The surface that this antibody Fv covers on its target, a PRC-barrel domain-containing protein from Gammaproteobacteria bacterium TMED182, consists of a helix, the neighbouring strands and the extended tail that follows the helix. Every binding effect described here is a prediction, with structures and outcomes alike computed rather than measured.

Target sequence: MQQGDIVSIVTISGEYVGEVSEFLSDNSIRLSNPRMILSDGKGQMGFAKGICVSGVESPEEQIFMSYVFIAETNDKVANAWKEATSQIITAPKPTLVK

Starting design: VH: QVQLVQSGAEVKKPGSSVKVSCKASGYTSDDFIVHWVRQAPGQGLEWMGWIYSFLSFVQYNEKFKGRVTITADKSTSTAYMELSSLRSEDTAVYYCARREGDELYWGQGTTVTVSS VL: DIQMTQSPSSLSASVGDRVTITCKASQNVRNYLAWYQQKPGKAPKSLISSASTLASGVPSRFSGSGSGTDFTLTISSLQPEDFATYFCQQGKSDNRTFGQGTKVEIK

Residues are numbered sequentially along each chain, not by an antibody scheme, and binder residues are labelled heavy or light. At the start, CDR-H2 lies against the target's helix and the strand around target Met45, while the light chain meets the tail around target Ile88. Each variant is made from, and compared with, the template, meaning the best design so far.

With heavy Tyr52→Ile + light Tyr32→Leu, predicted affinity falls. In the template, heavy Tyr52 of CDR-H2 rests against target Lys76, Asn79 and Ala80, whereas light Tyr32 of CDR-L1 only grazes target Asn33. The variant cannot be placed reliably, so its contacts are unknown, but removing the ring from the helix is the likelier cause.

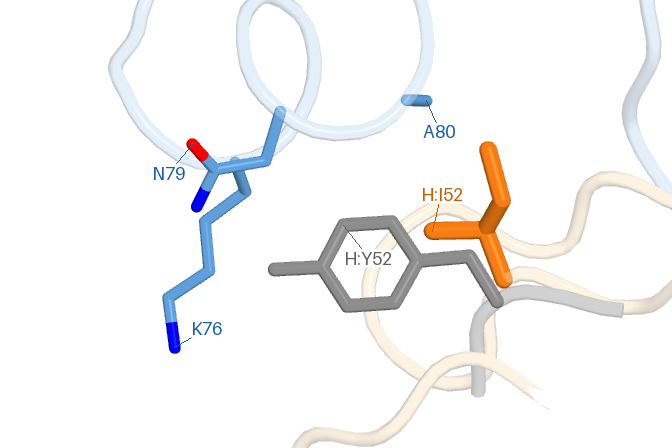
Heavy Tyr52→Ile is overlaid on the template's pose, with the old side chain in gray, the new one in orange and target Lys76, Asn79 and Ala80 in blue. Each close-up shows one of several predicted models, with close polar atoms joined by dashes; only those that persist from model to model count as bonds in the text.

Light Arg30→Lys + light Tyr32→Leu leaves the modelled interaction about the same. In CDR-L1, the lysine gives up a salt bridge to target Glu60, while the leucine settles against target Ser86. Some contacts with target Ile89 and Thr90 also go. That the leucine is tolerated here points to heavy Tyr52→Ile as the source of the previous loss.

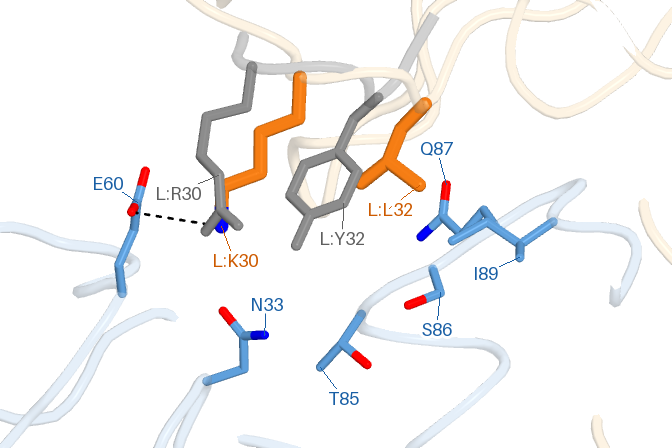
Light Arg30→Lys + light Tyr32→Leu is shown with target residues including Asn33, Glu60 and Ser86.

Light Ser50→Gln makes little difference to predicted affinity. This CDR-L2 serine brushes target Ile88, and the longer glutamine also reaches target Lys93 without engaging either firmly. A hydrogen bond from light Tyr36 to the backbone of target Ile89 is lost at no evident cost.

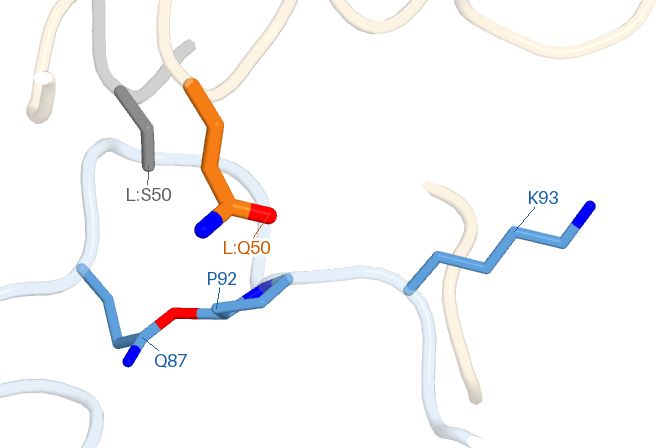
Light Ser50→Gln is shown near target Gln87, Pro92 and Lys93.

After heavy Gln59→Val + light Ser52→Asn, predicted affinity holds roughly steady. Heavy position 59 in CDR-H2 loses a marginal contact with target Ala84, and light position 52 in CDR-L2 has no lasting contact in either form. Elsewhere, some packing on the tail disappears, as does the bridge from light Arg30 to target Glu60, which again looks dispensable.

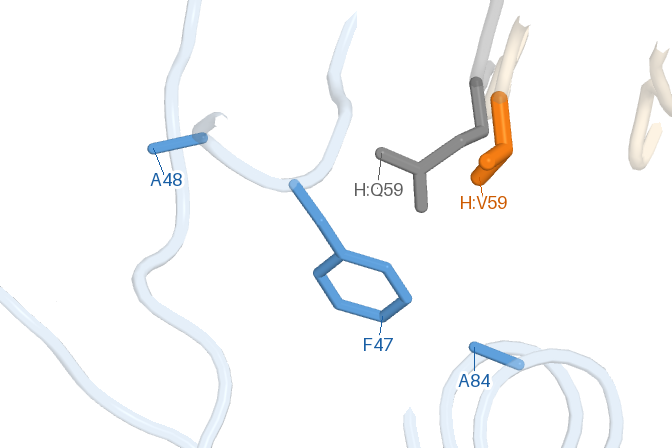
Heavy Gln59→Val is shown near target Phe47, Ala48 and Ala84.

Light Tyr32→Ile + light Ser56→Trp gives a modelled interaction comparable to the template's. The isoleucine exchanges a glancing contact with target Asn33 for packing against target Ser86 and Ile88, and the tryptophan brings a previously idle CDR-L2 position onto target Pro94. Light Ser49 loses its hydrogen bond to the backbone of target Ala91. Extra hydrophobic contact with the tail brings no net benefit here.

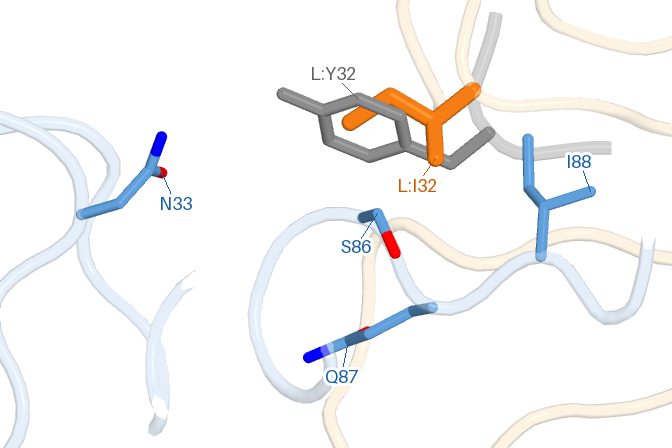
Light Tyr32→Ile is shown with target Asn33, Ser86, Gln87 and Ile88.

With heavy Phe57→Trp + light Gly91→Thr, the modelled interaction gets stronger, and this variant becomes the template. Heavy Phe57 of CDR-H2 occupies a hydrophobic patch between strand and helix, formed by target Ile37, Met45, Gly46, Phe47 and Ala80. The larger indole keeps these contacts and extends to target Val77. In CDR-L3, where the glycine only skimmed target Gln87 and Ile88, light Thr91 makes a backbone hydrogen bond to target Ser86. The pose shifts, and heavy Tyr60 gains a hydrogen bond to target Gln44. Fuller coverage of the patch is a plausible explanation, although the two mutations cannot be credited separately.

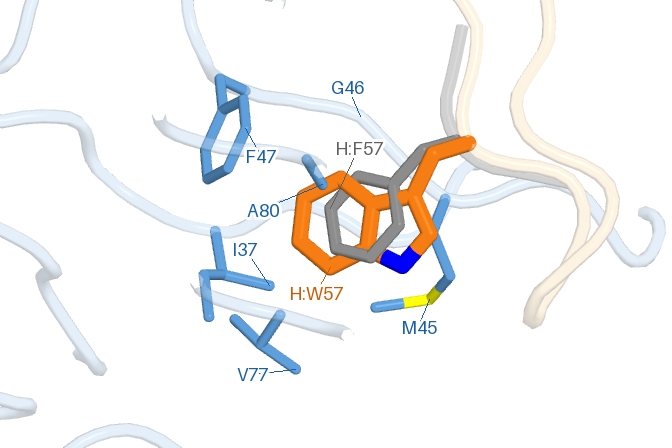
Heavy Phe57→Trp is shown among target Ile37, Met45, Gly46, Phe47, Val77 and Ala80.

Heavy Tyr52→Leu + heavy Ser56→Arg makes predicted affinity fall sharply. In the template, the tyrosine lies along the helix and hydrogen-bonds to the backbone of target Lys76, while the serine sits against target Gln44 and pairs backbone to backbone with target Met45. No dependable pose emerges for the variant. Leucine lacks both ring and hydroxyl, and arginine may crowd the strand, so either could be responsible.

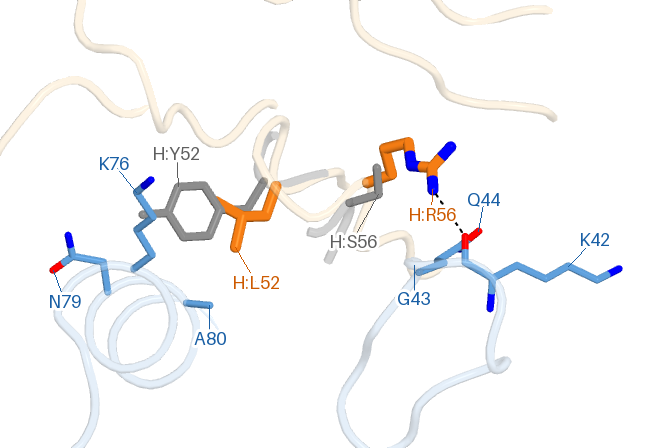
Heavy Tyr52→Leu + heavy Ser56→Arg is shown with target residues including Gln44, Lys76, Asn79 and Ala80.

For heavy Tyr52→Ile + heavy Phe54→Tyr, the modelled interaction gets much weaker. Of the original tyrosine's partners, the isoleucine retains only target Ala80. Heavy Tyr54 keeps the phenylalanine's contact with target Lys76 and adds a hydrogen bond to its backbone. However, the binder moves, heavy Trp57 leaves target Ile37 and Val77, and heavy Ser56 unpairs from target Met45. A flat ring at heavy position 52 may help seat the entire loop.

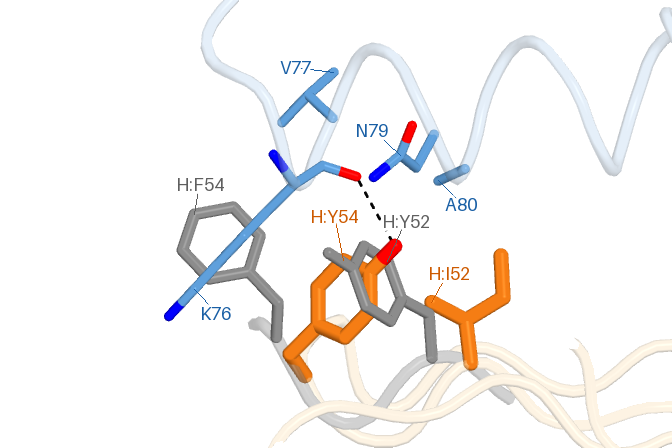
Heavy Tyr52→Ile + heavy Phe54→Tyr is shown with target Lys76, Val77, Asn79 and Ala80.

Heavy Trp50→Asn + heavy Phe54→Glu brings a large fall in predicted affinity. The CDR-H2 tryptophan covers target Glu83 and Ala84, which the small asparagine no longer holds. The glutamate stays against target Lys76 and forms a salt bridge with it, but in the altered pose heavy Asp31 loses its own bridge to that lysine, and heavy Tyr52 slips off target Lys76 and Asn79. The variant seems to trade one ion pair for another while surrendering aromatic packing.

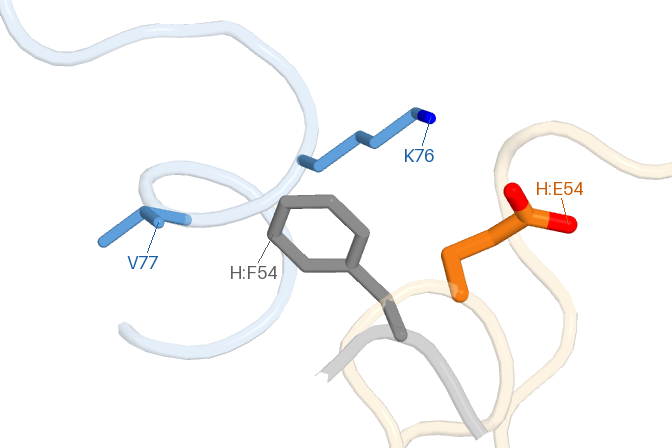
Heavy Phe54→Glu is shown beside target Lys76 and Val77.

Light Thr91→Ser leaves predicted affinity essentially unchanged, so the threonine stays. Serine preserves the backbone hydrogen bond to target Ser86 and also bonds to it through the side chain. The threonine's methyl group appears to contribute little.

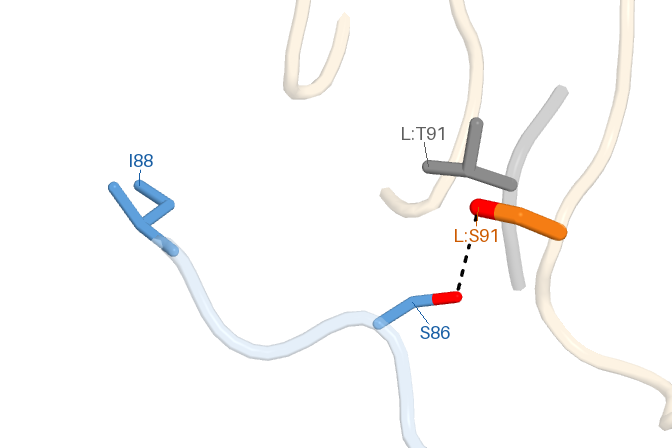
Light Thr91→Ser is shown beside target Ser86 and Ile88.

With heavy Tyr52→Asp + light Tyr32→Phe, the modelled interaction gets far weaker. The aspartate replaces broad helix packing and a hydrogen bond with a faint touch on target Ala80. The phenylalanine lies against target Ser86 and Gln87 but lacks the tyrosine's hydrogen bond to the latter. As the pose changes, heavy Ser56 and Trp57 lose the same contacts as in the variant with heavy Ile52 and Tyr54, which suggests heavy position 52 as the shared cause.

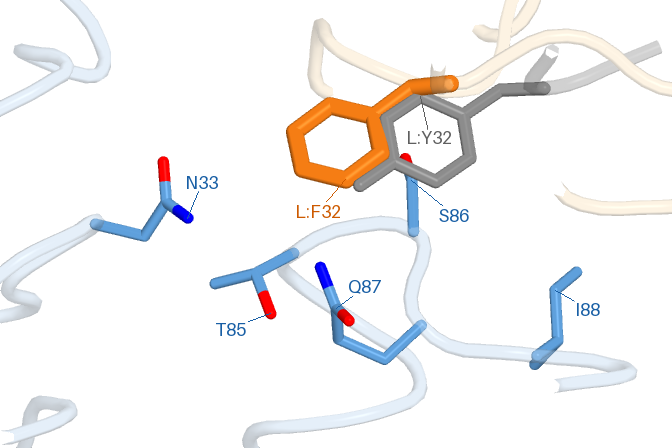
Light Tyr32→Phe is shown with target Asn33, Thr85, Ser86, Gln87 and Ile88.

On introducing heavy Glu103→Arg + light Arg30→Lys, predicted affinity rises, and both mutations enter the template. Heavy position 103 in CDR-H3 has no persistent target contact before or after, and light position 30 goes from none to a passing contact with target Glu60. These contacts do not explain the gain. The effect may be indirect, since heavy Phe54 now meets target Val77, heavy Glu62 meets target Lys49, and light Thr91 adds a hydrogen bond to target Ser86.

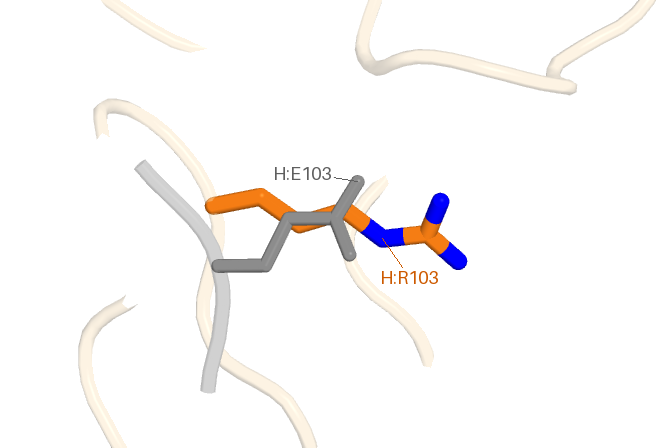
Heavy Glu103→Arg is shown with no target residue near enough to draw.

Heavy Tyr52→His + light Thr91→Asp weakens the modelled interaction greatly. Histidine touches target Lys76 and Ala80 and bonds to the lysine's backbone, but loses the tyrosine's packing and hydrogen bond with target Asn79. The aspartate keeps the threonine's hydrogen bonds to target Ser86. The binder shifts, shedding CDR-H2 packing on target Gln44, Met45 and Val77. The smaller ring may be an inadequate substitute, though the new negative charge could also contribute.

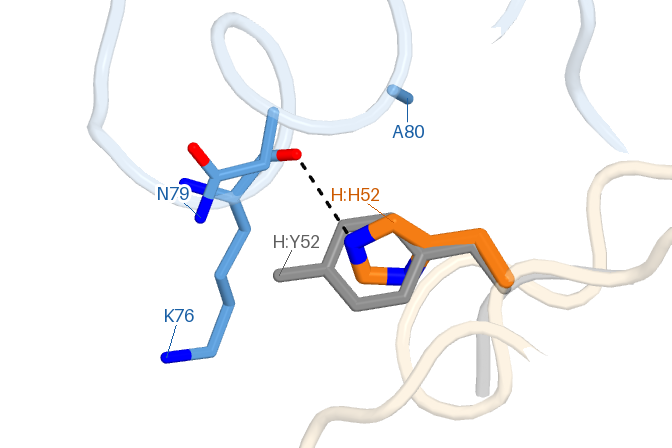
Heavy Tyr52→His is shown with target Lys76, Asn79 and Ala80.

Heavy Phe54→Tyr on its own has no appreciable effect on predicted affinity and is not kept. The ring remains against target Lys76 and loses target Val77. Although the template has since changed, this tolerance suggests that the isoleucine caused the earlier loss with heavy Tyr52→Ile + heavy Phe54→Tyr.

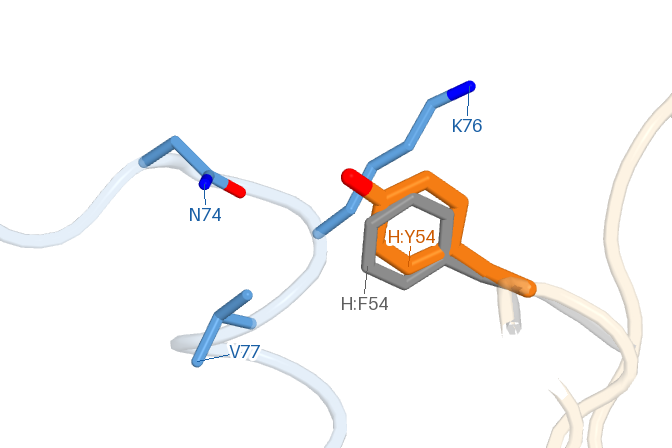
Heavy Phe54→Tyr is shown with target Asn74, Lys76 and Val77.

Heavy Leu55→Lys makes the modelled interaction stronger and is carried into the template. Like the leucine, this CDR-H2 lysine lies against target Met45, as its long aliphatic stem allows, and it also forms a backbone-to-backbone hydrogen bond with that residue. Heavy Asp30 gains a salt bridge to target Lys76, while heavy Phe54 releases target Val77. The lysine makes no ion pair itself, so the benefit may come from how the loop sits against the strand.

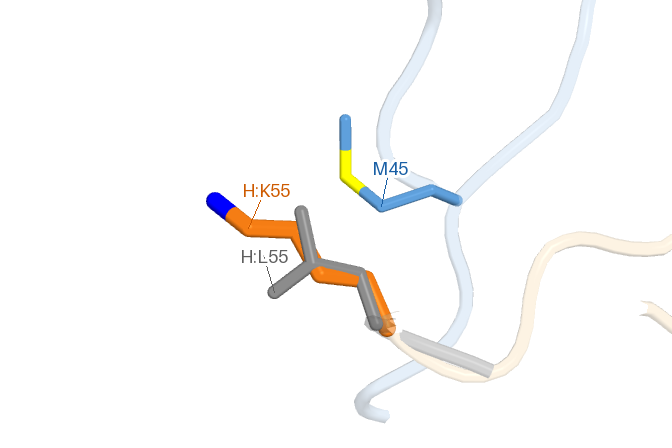
Heavy Leu55→Lys is shown beside target Met45.

With heavy Arg99→Met + light Asn31→Tyr, predicted affinity falls steeply. The CDR-H3 arginine forms a salt bridge with target Glu83, whereas the neutral methionine merely grazes target Ile88. Light position 31 in CDR-L1 makes no stable contact either way. The pose changes, and the bridge from heavy Asp30 to target Lys76 also breaks. Depriving target Glu83 of its positive partner is the more likely cause.

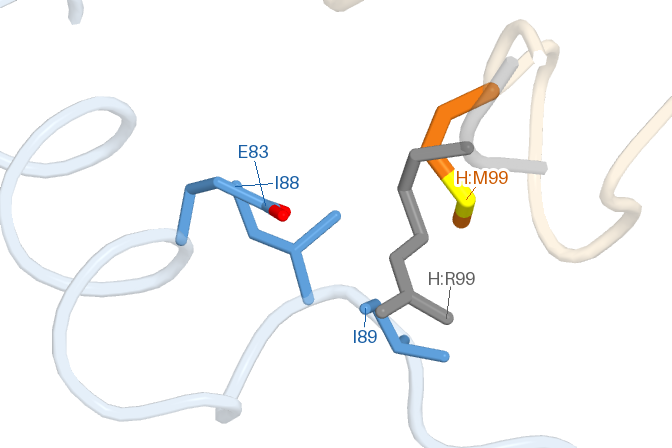
Heavy Arg99→Met is shown with target Glu83, Ile88 and Ile89.

Heavy Glu100→Leu leaves the modelled interaction much as it was, and the template stands. Neither side chain at this CDR-H3 position engages the target consistently. The contact of heavy Tyr27 with target Leu96 and the bridge from heavy Asp30 to target Lys76 both disappear, suggesting that neither is essential.

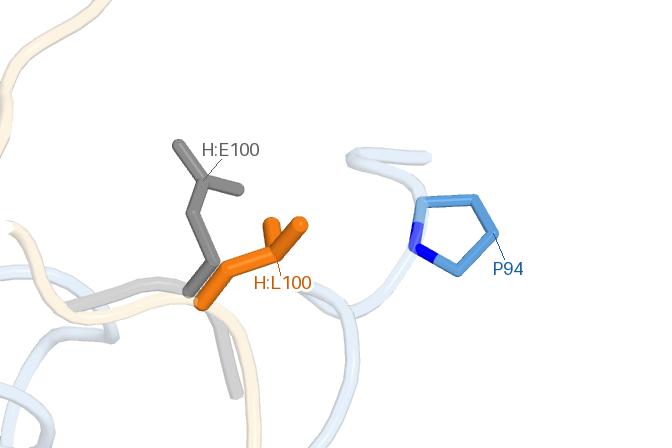
Heavy Glu100→Leu is shown near target Pro94.

Heavy Asp102→Trp + light Arg96→Glu lowers predicted affinity by a wide margin. In CDR-H3, the tryptophan replaces a slight contact with target Ile89 by packing against target Pro92. In CDR-L3, the glutamate loses the arginine's hydrogen bond to the backbone of target Glu83, barely reaching that residue and target Ser86, and the pose shifts. Replacing a donor with a negative charge near an acidic helix end is probably unfavorable, although the bulky tryptophan may share responsibility.

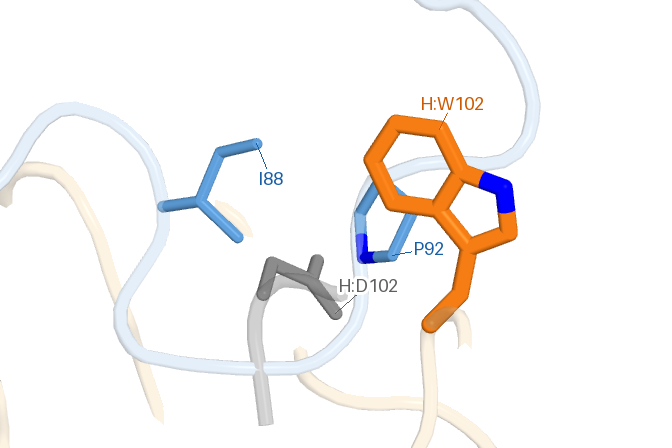
Heavy Asp102→Trp is shown near target Ile88 and Pro92, with the template overlaid on the variant's pose.

The best design overall carries heavy Leu55→Lys + heavy Phe57→Trp + heavy Glu103→Arg + light Arg30→Lys + light Gly91→Thr. Its predicted affinity is far above that of the starting design, and its interface is modelled with confidence.

Final design: VH: QVQLVQSGAEVKKPGSSVKVSCKASGYTSDDFIVHWVRQAPGQGLEWMGWIYSFKSWVQYNEKFKGRVTITADKSTSTAYMELSSLRSEDTAVYYCARREGDRLYWGQGTTVTVSS VL: DIQMTQSPSSLSASVGDRVTITCKASQNVKNYLAWYQQKPGKAPKSLISSASTLASGVPSRFSGSGSGTDFTLTISSLQPEDFATYFCQQTKSDNRTFGQGTKVEIK

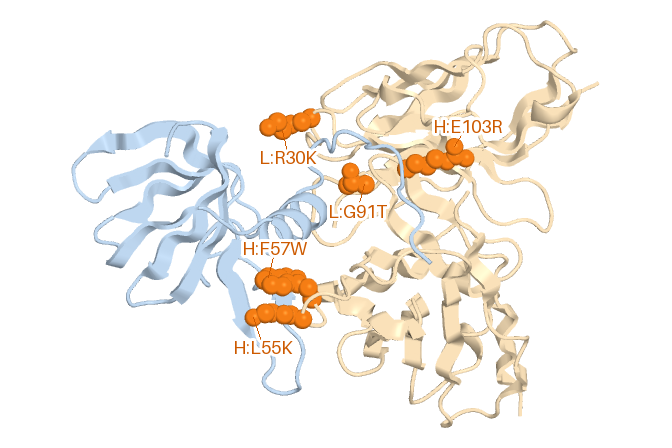
The final complex is shown with the target in pale blue, the binder in pale orange and the side chains that differ from the start as orange spheres.

Against this target, the predictions favor a CDR-H2 that lays aromatic side chains on the helix while pairing its backbone with target Met45. They favor tyrosine at heavy position 52, against target Lys76, Asn79 and Ala80, since every variant replacing it fares worse, though always alongside a second mutation. Tryptophan appears to suit both heavy position 50, over target Glu83 and Ala84, and heavy position 57, in the hydrophobic patch. Heavy position 54 accepts phenylalanine or tyrosine, and lysine in place of leucine at heavy position 55 is the only gain traced to a single mutation.

Around this core, the favored designs meet target Glu83 with heavy Arg99 and light Arg96, target Lys76 with CDR-H1 aspartates, and target Ser86 with threonine or serine at light position 91. Heavy Arg103 and light Lys30 are favored as a pair for reasons that remain unclear, while extra hydrophobic contact with the tail brings no predicted gain. The changes to avoid, as inferred from paired mutations, are smaller side chains at heavy positions 50 and 52 and the removal of either arginine facing target Glu83.